# Mutating a minibinder against a bacterial pyridoxamine 5'-phosphate oxidase N-terminal domain-containing protein

Target sequence: MPKDILEFIQQNPICTFATTETDQPHVRAFLSNIINNKIYFTSSTYKNVGKQILQNPKVELCYLNSDFSKMLRITTTIIVVDDKKIKQDFIDEREYLKDFLADDPSFLLLTLSHSKARFWSLGNNMKESEIKEVLF

Starting minibinder: MTPPEKYARMTKEELAEKLEEFQEEQMKKYRPILKQKKKDLKAAVATGDEEVIREAKDKYIRKATEVLGLLIGFVNMLPD

This is the structural model for those sequences.
């Protein structure tokens, strides 16, 4: 993952996360977790967003900085991580996961694949066609 | 019963109570920290030094975002 994308997500880890259910878009907030230059999210199969991702893993993420001067959009395909050691490390390091078990099949650990990202800023709004997309 | 299955069987009222409990636990921990960082920001503004002010703003925003992130992380593990 390019360094400028990594740094922006580290500074602004909360994103809006868009999924689809057939032809209906759905959006909610998600917390980004960065480990070893990869972005991860946690959810469960009991949640509608979890069910939607399992049916259609194509999603879009939108990150904003605190003064709303810059936006990062990422179009991606979600992969489910099923490595028990990685899932246990997530649980061990995150207070909001302390009641969960790594081998619970309803615990979803998610990461990105085939990502396409672009930055937008107030200064570049009229220059949309000049903004280059980054693949990762 | 594992924690995700336990939560899946809770009523909406029980889930709301669990969310409220988690929020209060986090606020009890983070409220004094945020209060101190707000004081630090006021002191930084008084210096007139733009770098000192920016650093103090960033520290406050990062801590506030951390708290919000914990709540978002928890909510995204609970059933709808």
């Amino acid at each position: 993952m390019p360094k400028d994308i990594l740094e922006f997500i580290q500074q602004n880890p909360i994103c809006t996360f868009a999924t689809t259910e057939t032809d209906q878009p759905h959006v909610r907030a998600f917390l980004s977790n960065i480990i070893n230059n990869k972005i991860y999210f946690t959810s469960s199969t009991y949640k509608n967003v979890g069910k939607q991702i399992l049916q259609n893993p194509k999603v879009e993420l939108c990150y904003l900085n605190s003064d709303f001067s810059k936006m990062l959009r990422i179009t991606t395909t979600i992969i489910v991580v099923d490595d028990k050691k990685i899932k246990q490390d997530f649980i061990d390091e995150r207070e909001y996961l302390k009641d969960f078990l790594a081998d619970d099949p309803s615990f979803l650990l998610l990461t990105l694949s085939h990502s396409k990202a672009r930055f937008w800023s107030l200064g570049n709004n009229m220059k949309e066609s000049e903004i280059k997309e980054v693949l990762f | 019963m594992t924690p995700p299955e336990k939560y899946a069987r809770m009523t909406k009222e029980e889930l709301a109570e669990k969310l409220e409990e988690f929020q209060e636990e986090q606020m009890k921990k983070y409220r004094p920290i945020l209060k101190q960082k707000k004081k630090d920001l006021k002191a930084a503004v008084a210096t007139g030094d733009e770098e000192v002010i920016r650093e103090a703003k960033d520290k406050y925003i990062r801590k506030a975002t951390e708290v919000l992130g914990l709540l978002i992380g928890f909510v995204n593990m609970l059933p709808d």

All structures and effects on binding described here are computed predictions, not laboratory measurements.

## Gly73→Trp

Gly73, in the binder's third helix, only grazes target Leu31 and Tyr96. Is tryptophan here predicted to leave binding unaffected?

Yes, essentially, so the starting sequence remains the working design, the one each trial builds on. Trp73 hydrogen-bonds to target Thr42 and meets Tyr96, Leu97 and Phe100. Binder Tyr7 and Phe22 lose aromatic contacts, however, which may cancel the gain.

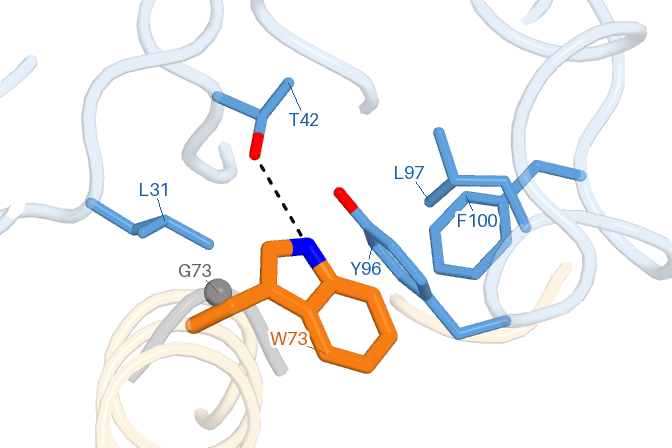
Gly73→Trp near target Thr42, Tyr96, Leu97 and Phe100, with the old side chain gray, the new one orange and target residues blue. These views use one predicted model apiece and draw its polar contacts as dashes; the discussion ignores those that don't recur across predictions.

## Leu70→Lys + Gly73→Ala

Binder Leu70, also in helix 3, rests on target Tyr96, which Gly73 just brushes. True or false: this variant would outperform the working design in predicted binding.

True, and both mutations are kept. Lys70 retains the Tyr96 contact and adds a salt bridge to target Glu95, while Ala73 settles against Leu31 and Tyr96. Complementary charge or a helix-friendly methyl group could each explain the gain.

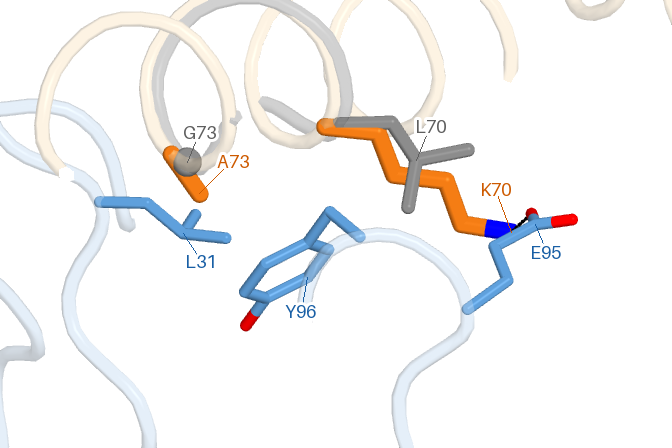
Leu70→Lys + Gly73→Ala beside target Leu31, Glu95 and Tyr96.

## Ile72→Val + Val75→Tyr

In helix 3, Ile72 touches target Ile14, Ala29 and Phe30, and Val75 makes a backbone hydrogen bond to Lys47. Would this variant be preferred over the working design?

No, neither is predicted to bind better, and the working design stays. The shorter Val72 gives up target Ile14, while Tyr75 keeps the backbone bond and leans on Lys47, possibly an even trade.

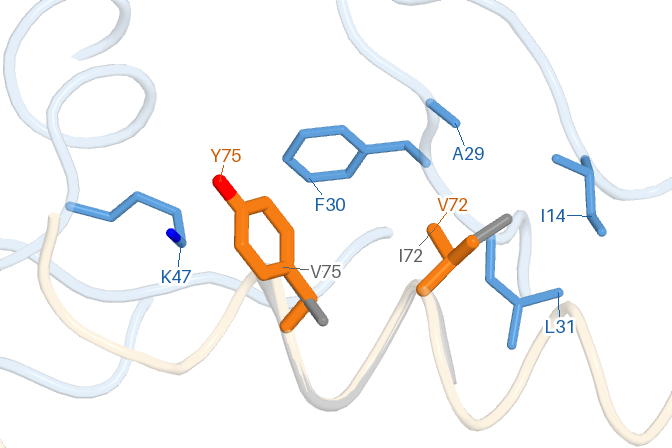
Ile72→Val + Val75→Tyr with target Ile14, Ala29, Phe30 and Lys47.

## Pro4→Leu

Pro4, in the binder's first helix, contacts target Tyr46, Phe100 and Asp104. Does the leucine variant lose predicted affinity?

No, it gains affinity and becomes the working design. Leu4 keeps those partners and also reaches target Ser44, Ser106 and Phe107. The longer hydrophobic side chain probably fills this partly aromatic pocket more completely.

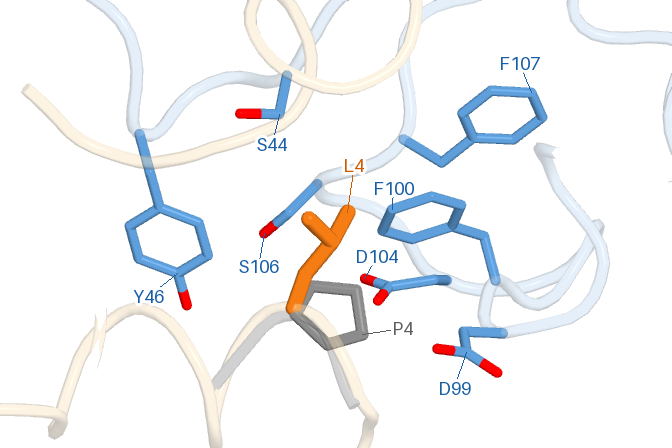
Pro4→Leu among target Ser44, Tyr46, Phe100, Asp104, Ser106 and Phe107.

## Asn76→Ile + Asp80→Ile

Asn76, in helix 3, touches target Phe30 and hydrogen-bonds to the backbone of Ala29. The binder's terminal Asp80 forms a salt bridge with target Lys47 and a hydrogen bond to the backbone of Asn48. Is this pair bad news for predicted binding?

Yes, very bad news, and it is discarded. Ile76 touches target Phe30 and Val49, and Ile80 makes a backbone bond to Lys47, but those polar side-chain links vanish. Binder Val75 and Met77 also lose backbone bonds, suggesting that a polar network holds this end in place.

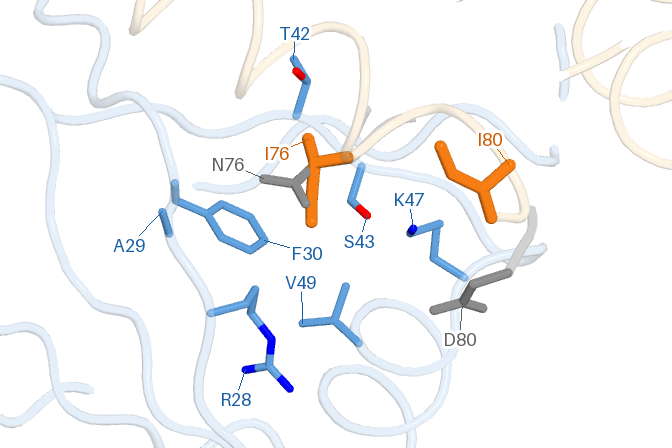
Asn76→Ile + Asp80→Ile near target Ala29, Phe30, Lys47 and Val49.

## Pro3→Asp + Tyr7→Trp

In helix 1, Pro3 lies against target Asp99 and Leu101, while Tyr7 hydrogen-bonds to Asp99 and touches Phe100. Would these mutations leave predicted binding unaffected?

No, it drops, so they are set aside. Asp3 leaves target Leu101 and brings negative charge close to Asp99. Trp7 keeps the Phe100 contact but loses the hydrogen bond. Either change could be responsible.

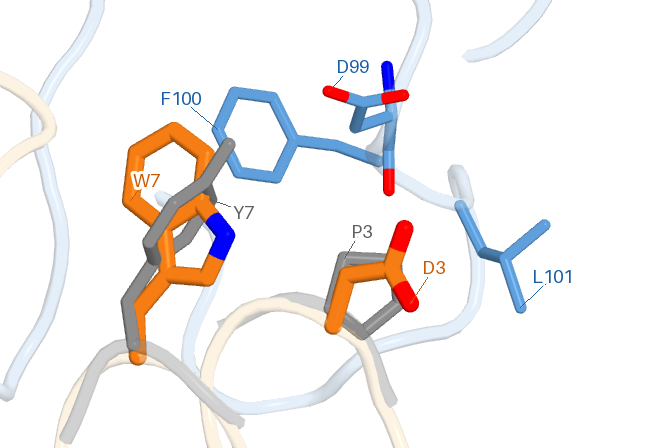
Pro3→Asp + Tyr7→Trp beside target Asp99, Phe100 and Leu101.

## Asn76→Arg

Besides contacting target Ala29 and Phe30, binder Asn76 makes a backbone hydrogen bond to Ser43. True or false: arginine here is predicted to outperform the working design.

False, the two tie, and Asn76 stays. Arg76 loses the bond to target Ala29 and sits near the like-charged Arg28 and Lys47. Packing against Arg28, with the Phe30 and Ser43 contacts intact, may compensate. The Ala29 bond thus appears dispensable.

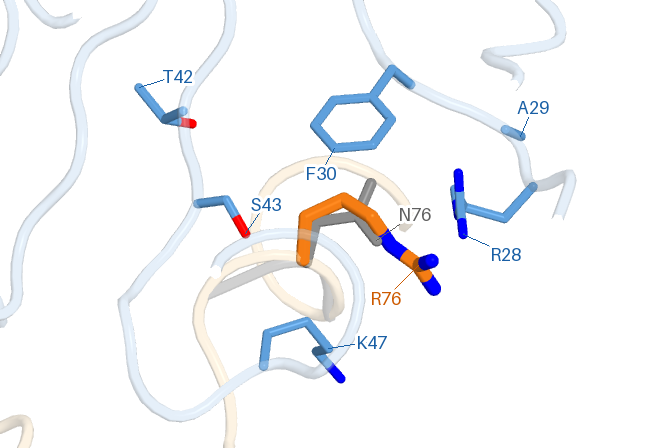
Asn76→Arg among target Arg28, Ala29, Phe30, Ser43 and Lys47.

## Lys70→Arg

In the current model, binder Lys70 rests on target Tyr96 without its earlier salt bridge. Would arginine be preferred for engaging the target?

No, predicted binding is about equal, so lysine remains. Arg70 touches target Tyr96 and pairs with Glu95, as lysine can. Either long, positive side chain seems to suit this spot.

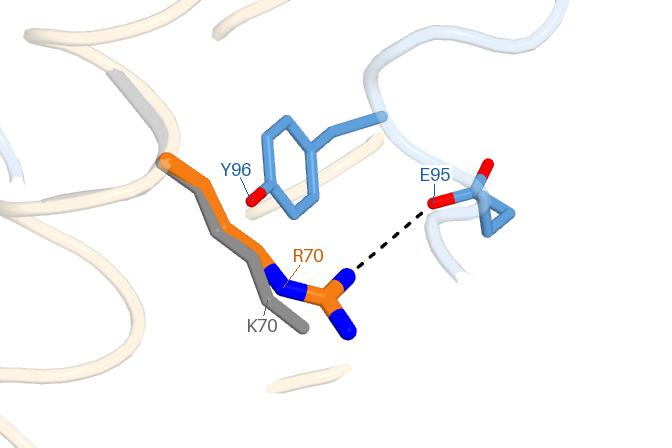
Lys70→Arg beside target Glu95 and Tyr96.

## Thr65→Trp

Thr65, in helix 3, sits against target Pro13 and Ile14. Is the tryptophan variant expected to lose affinity?

Yes, and it is not kept. Trp65 touches target Ile14 but no longer Pro13. The large ring probably cannot nestle where compact threonine does.

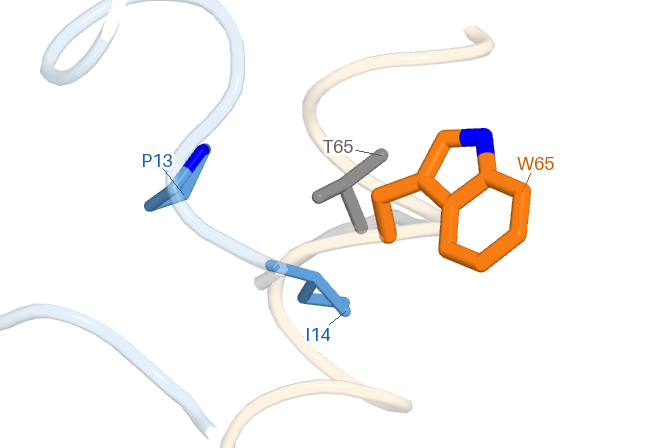
Thr65→Trp next to target Pro13 and Ile14.

## Glu5→Pro + Val75→Ile

Glu5, in helix 1, makes only glancing contact with target Tyr46, and binder Val75 bonds to Lys47 through its backbone. Do these mutations spell trouble for predicted binding?

Yes, it weakens, and both are dropped. Ile75 keeps the backbone bond, and Pro5 meets target Tyr46 and Asp104. Although binder Lys6 gains a salt bridge to target Asp99, Thr2 loses its hydrogen bond to Asp104 and Pro3 slips off Asp99 and Leu101. The added proline may be repositioning the binder's N-terminus.

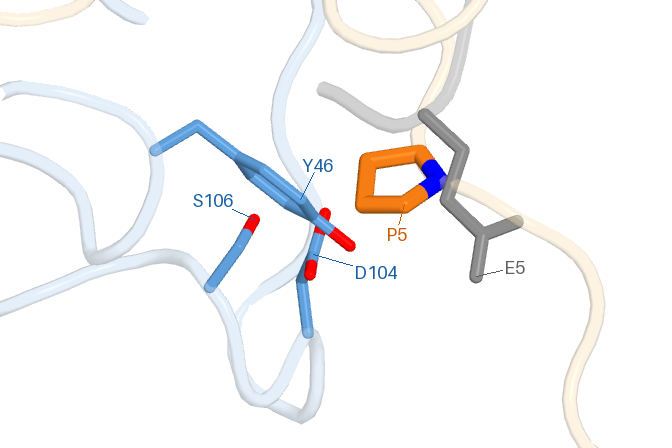
Glu5→Pro near target Tyr46, Asp104 and Ser106.

## Ile61→Lys + Pro79→Lys

Ile61, in helix 3, touches target Ser66, and Pro79, in the binder's tail, lies on Tyr46. Is it true that two lysines would leave predicted binding unchanged?

No, it falls, and the working design stands. Both contacts survive, and Lys61 even adds hydrogen bonds to target Asn12 and the backbone of Gln11. The contacts do not explain the decline, though losing proline could loosen the tail.

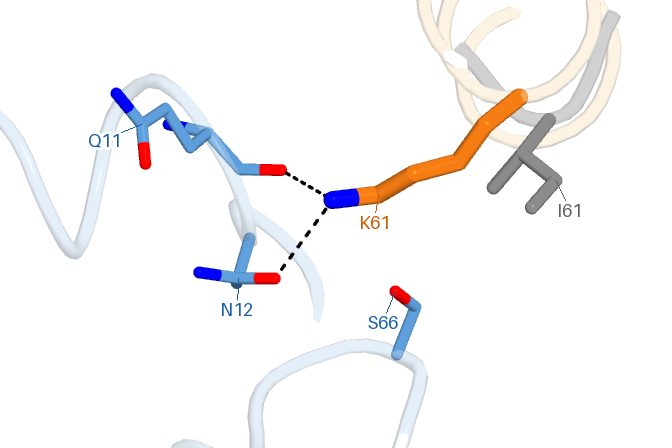
Ile61→Lys with target Gln11, Asn12 and Ser66.

## Thr65→Tyr + Ile72→Trp

Along helix 3, Thr65 covers target Pro13 and Ile14, and Ile72 covers Ile14, Ala29 and Phe30. True or false: this variant would beat the working design in predicted binding.

False, it falls far behind and is discarded. Tyr65 scarcely reaches target Ile14, Trp72 keeps only Ala29, and binder Leu68 comes off Ile14 too. The bulky rings probably push the helix away from this patch.

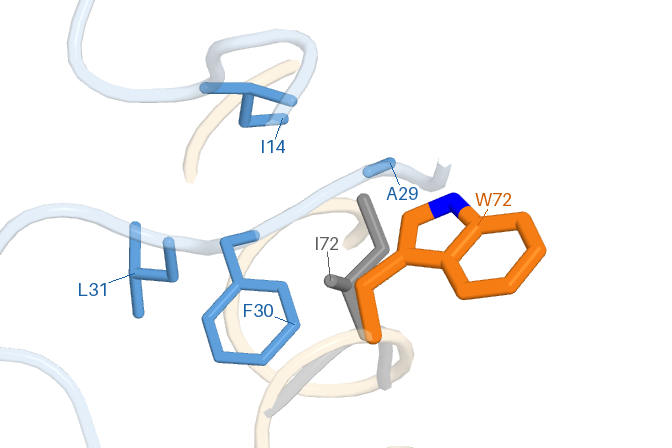
Ile72→Trp near target Ile14, Ala29, Phe30 and Leu31.

## Leu4→Met + Phe74→Leu

Binder Leu4 occupies the pocket lined by target Ser44, Tyr46, Phe100, Asp104, Ser106 and Phe107, while Phe74, in helix 3, touches Phe100. Would the predictions prefer this variant?

No, they favor the working design, which stays. Leu74 still touches target Phe100, but Met4 loses Ser44, Ser106 and Phe107, the very partners leucine had added. Branched leucine may fit the pocket better, although the lost ring at binder position 74 could also matter.

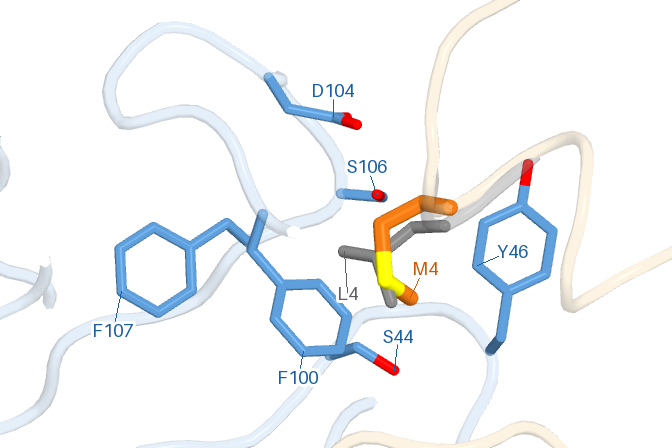
Leu4→Met with target Ser44, Tyr46, Phe100, Ser106 and Phe107.

## Gln26→Ile + Val75→Ala

Gln26, in helix 2, only skims target Glu95 and Tyr96, and binder Val75 holds Lys47 through a backbone bond. Does this variant lose predicted affinity?

No, it gains, and both mutations join the working design. Ala75 preserves the backbone bond, and Ile26 presses against target Glu95. Binder Tyr30 now hydrogen-bonds to that glutamate, Lys70 packs against it, and Phe74 regains contact with target Tyr96. A snugger fit here is the likely reason, but alanine's helix-forming tendency may contribute.

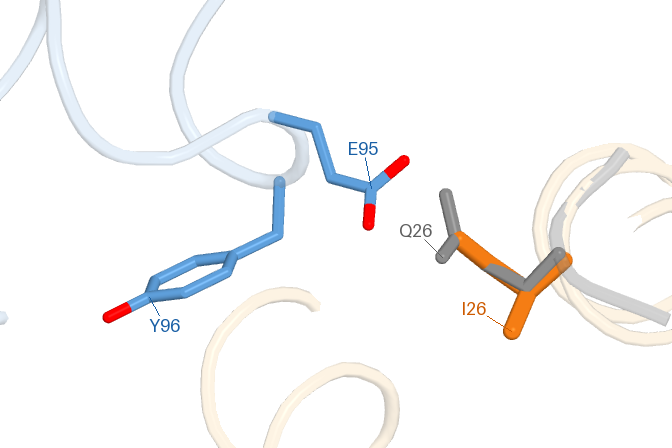
Gln26→Ile beside target Glu95 and Tyr96.

## Ala8→Leu

Ala8, in helix 1, touches target Tyr46. Is leucine here bad news for modelled binding?

Yes, so alanine stays. Leu8 meets the same tyrosine and finds no new partner. The contacts offer no clear cause, though there may be little room for extra bulk.

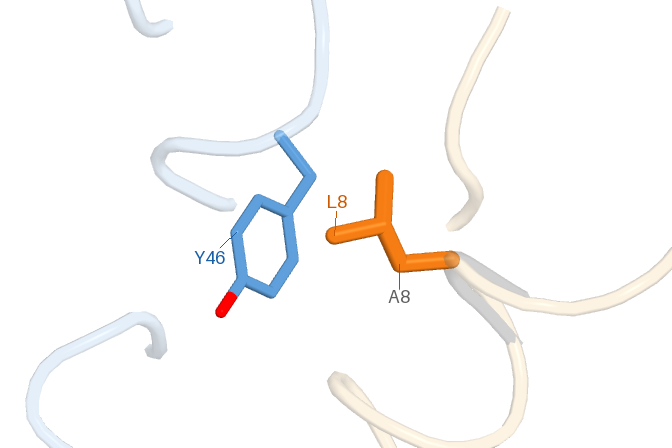
Ala8→Leu against target Tyr46.

## Lys70→Leu + Asp80→Gly

Binder Lys70 touches target Tyr96 and pairs with Glu95, while Asp80 pairs with Lys47 and hydrogen-bonds to Asn48. Would predicted binding be unaffected by these mutations?

No, it drops sharply, and neither is kept. Leu70 retains only target Tyr96, and Gly80 hardly touches Tyr46 and Lys47. Binder Lys29 and Tyr30 also lose their bonds to target Glu95, and Ala75 its bond to Lys47. Two polar anchors seem to fail together, so their shares of the loss cannot be separated.

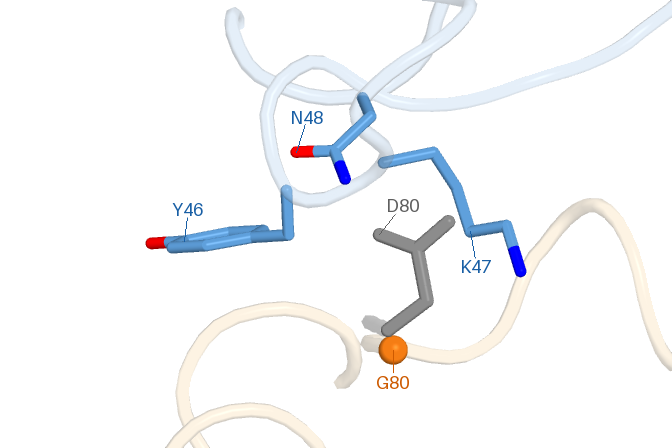
Asp80→Gly near target Tyr46, Lys47 and Asn48.

## Pro3→Ile + Pro79→Leu

Near opposite ends of the binder, Pro3 contacts target Asp99 and Leu101, and Pro79 contacts Tyr46. True or false: this variant is predicted to outperform the working design.

False, it underperforms and is set aside. Ile3 trades target Leu101 for Phe100, and Leu79 leaves Tyr46 while making a backbone bond to Lys47. Binder Leu4, Phe74 and Ala75 each lose a contact. The rigid prolines may help position the chain ends.

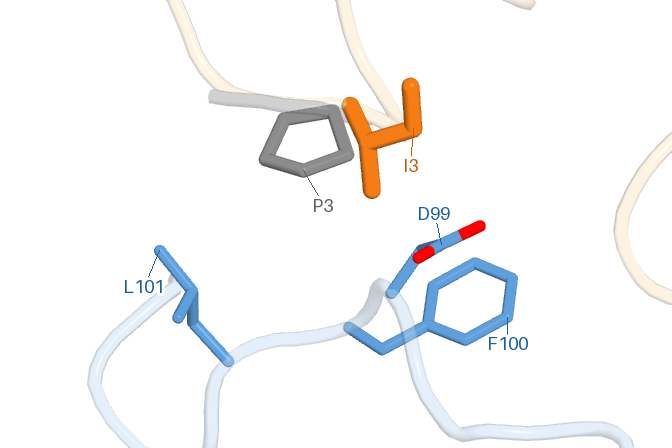
Pro3→Ile beside target Asp99, Phe100 and Leu101.

## What this target wants from a binder

The best design carries Pro4→Leu + Gln26→Ile + Leu70→Lys + Gly73→Ala + Val75→Ala. It is predicted to bind far better than the start, with a confidently modelled interface.

Final sequence: MTPLEKYARMTKEELAEKLEEFQEEIMKKYRPILKQKKKDLKAAVATGDEEVIREAKDKYIRKATEVLGKLIAFANMLPD

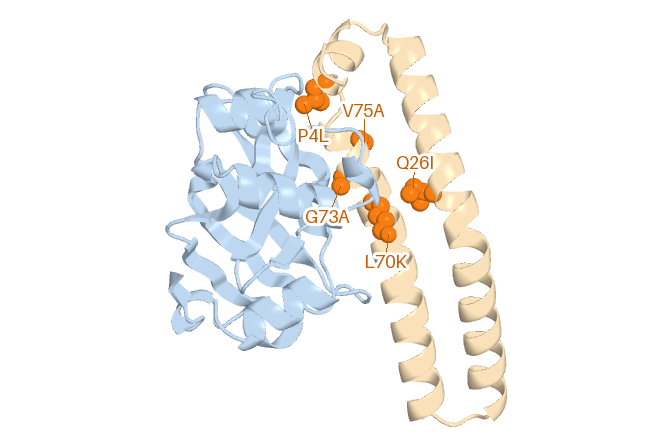
The final complex, with the target pale blue, the binder pale orange and side chains that differ from the start as orange spheres.

The predictions favor hydrophobic side chains around target Phe100 and Phe107. Leucine at binder position 4 is the one improvement traced to a single mutation. Binder Tyr7, Phe74 and Met77 complete this cluster, although Met77 is never varied.

Around target Glu95 and Tyr96, they favor positive charge backed by close packing: lysine or arginine at binder position 70, supported by Ile26, Lys29, Tyr30 and Ala73. In the binder's tail, they favor Asp80 facing target Lys47 and Asn48. Both variants lacking it fare far worse, though each carries a second mutation. Binder positions 75 and 76 keep their backbone bonds with several side chains, and alanine and asparagine serve there in the best design.

Against target Pro13, Ile14 and Phe30, the predictions favor modest side chains such as binder Thr65, Leu68 and Ile72. They argue against large aromatics on that patch, leucine at binder position 8 and stripping charges from the polar anchors. More tentatively, since the evidence comes from paired mutations, they favor keeping binder Pro3 and Pro79 and avoiding negative charge beside target Asp99.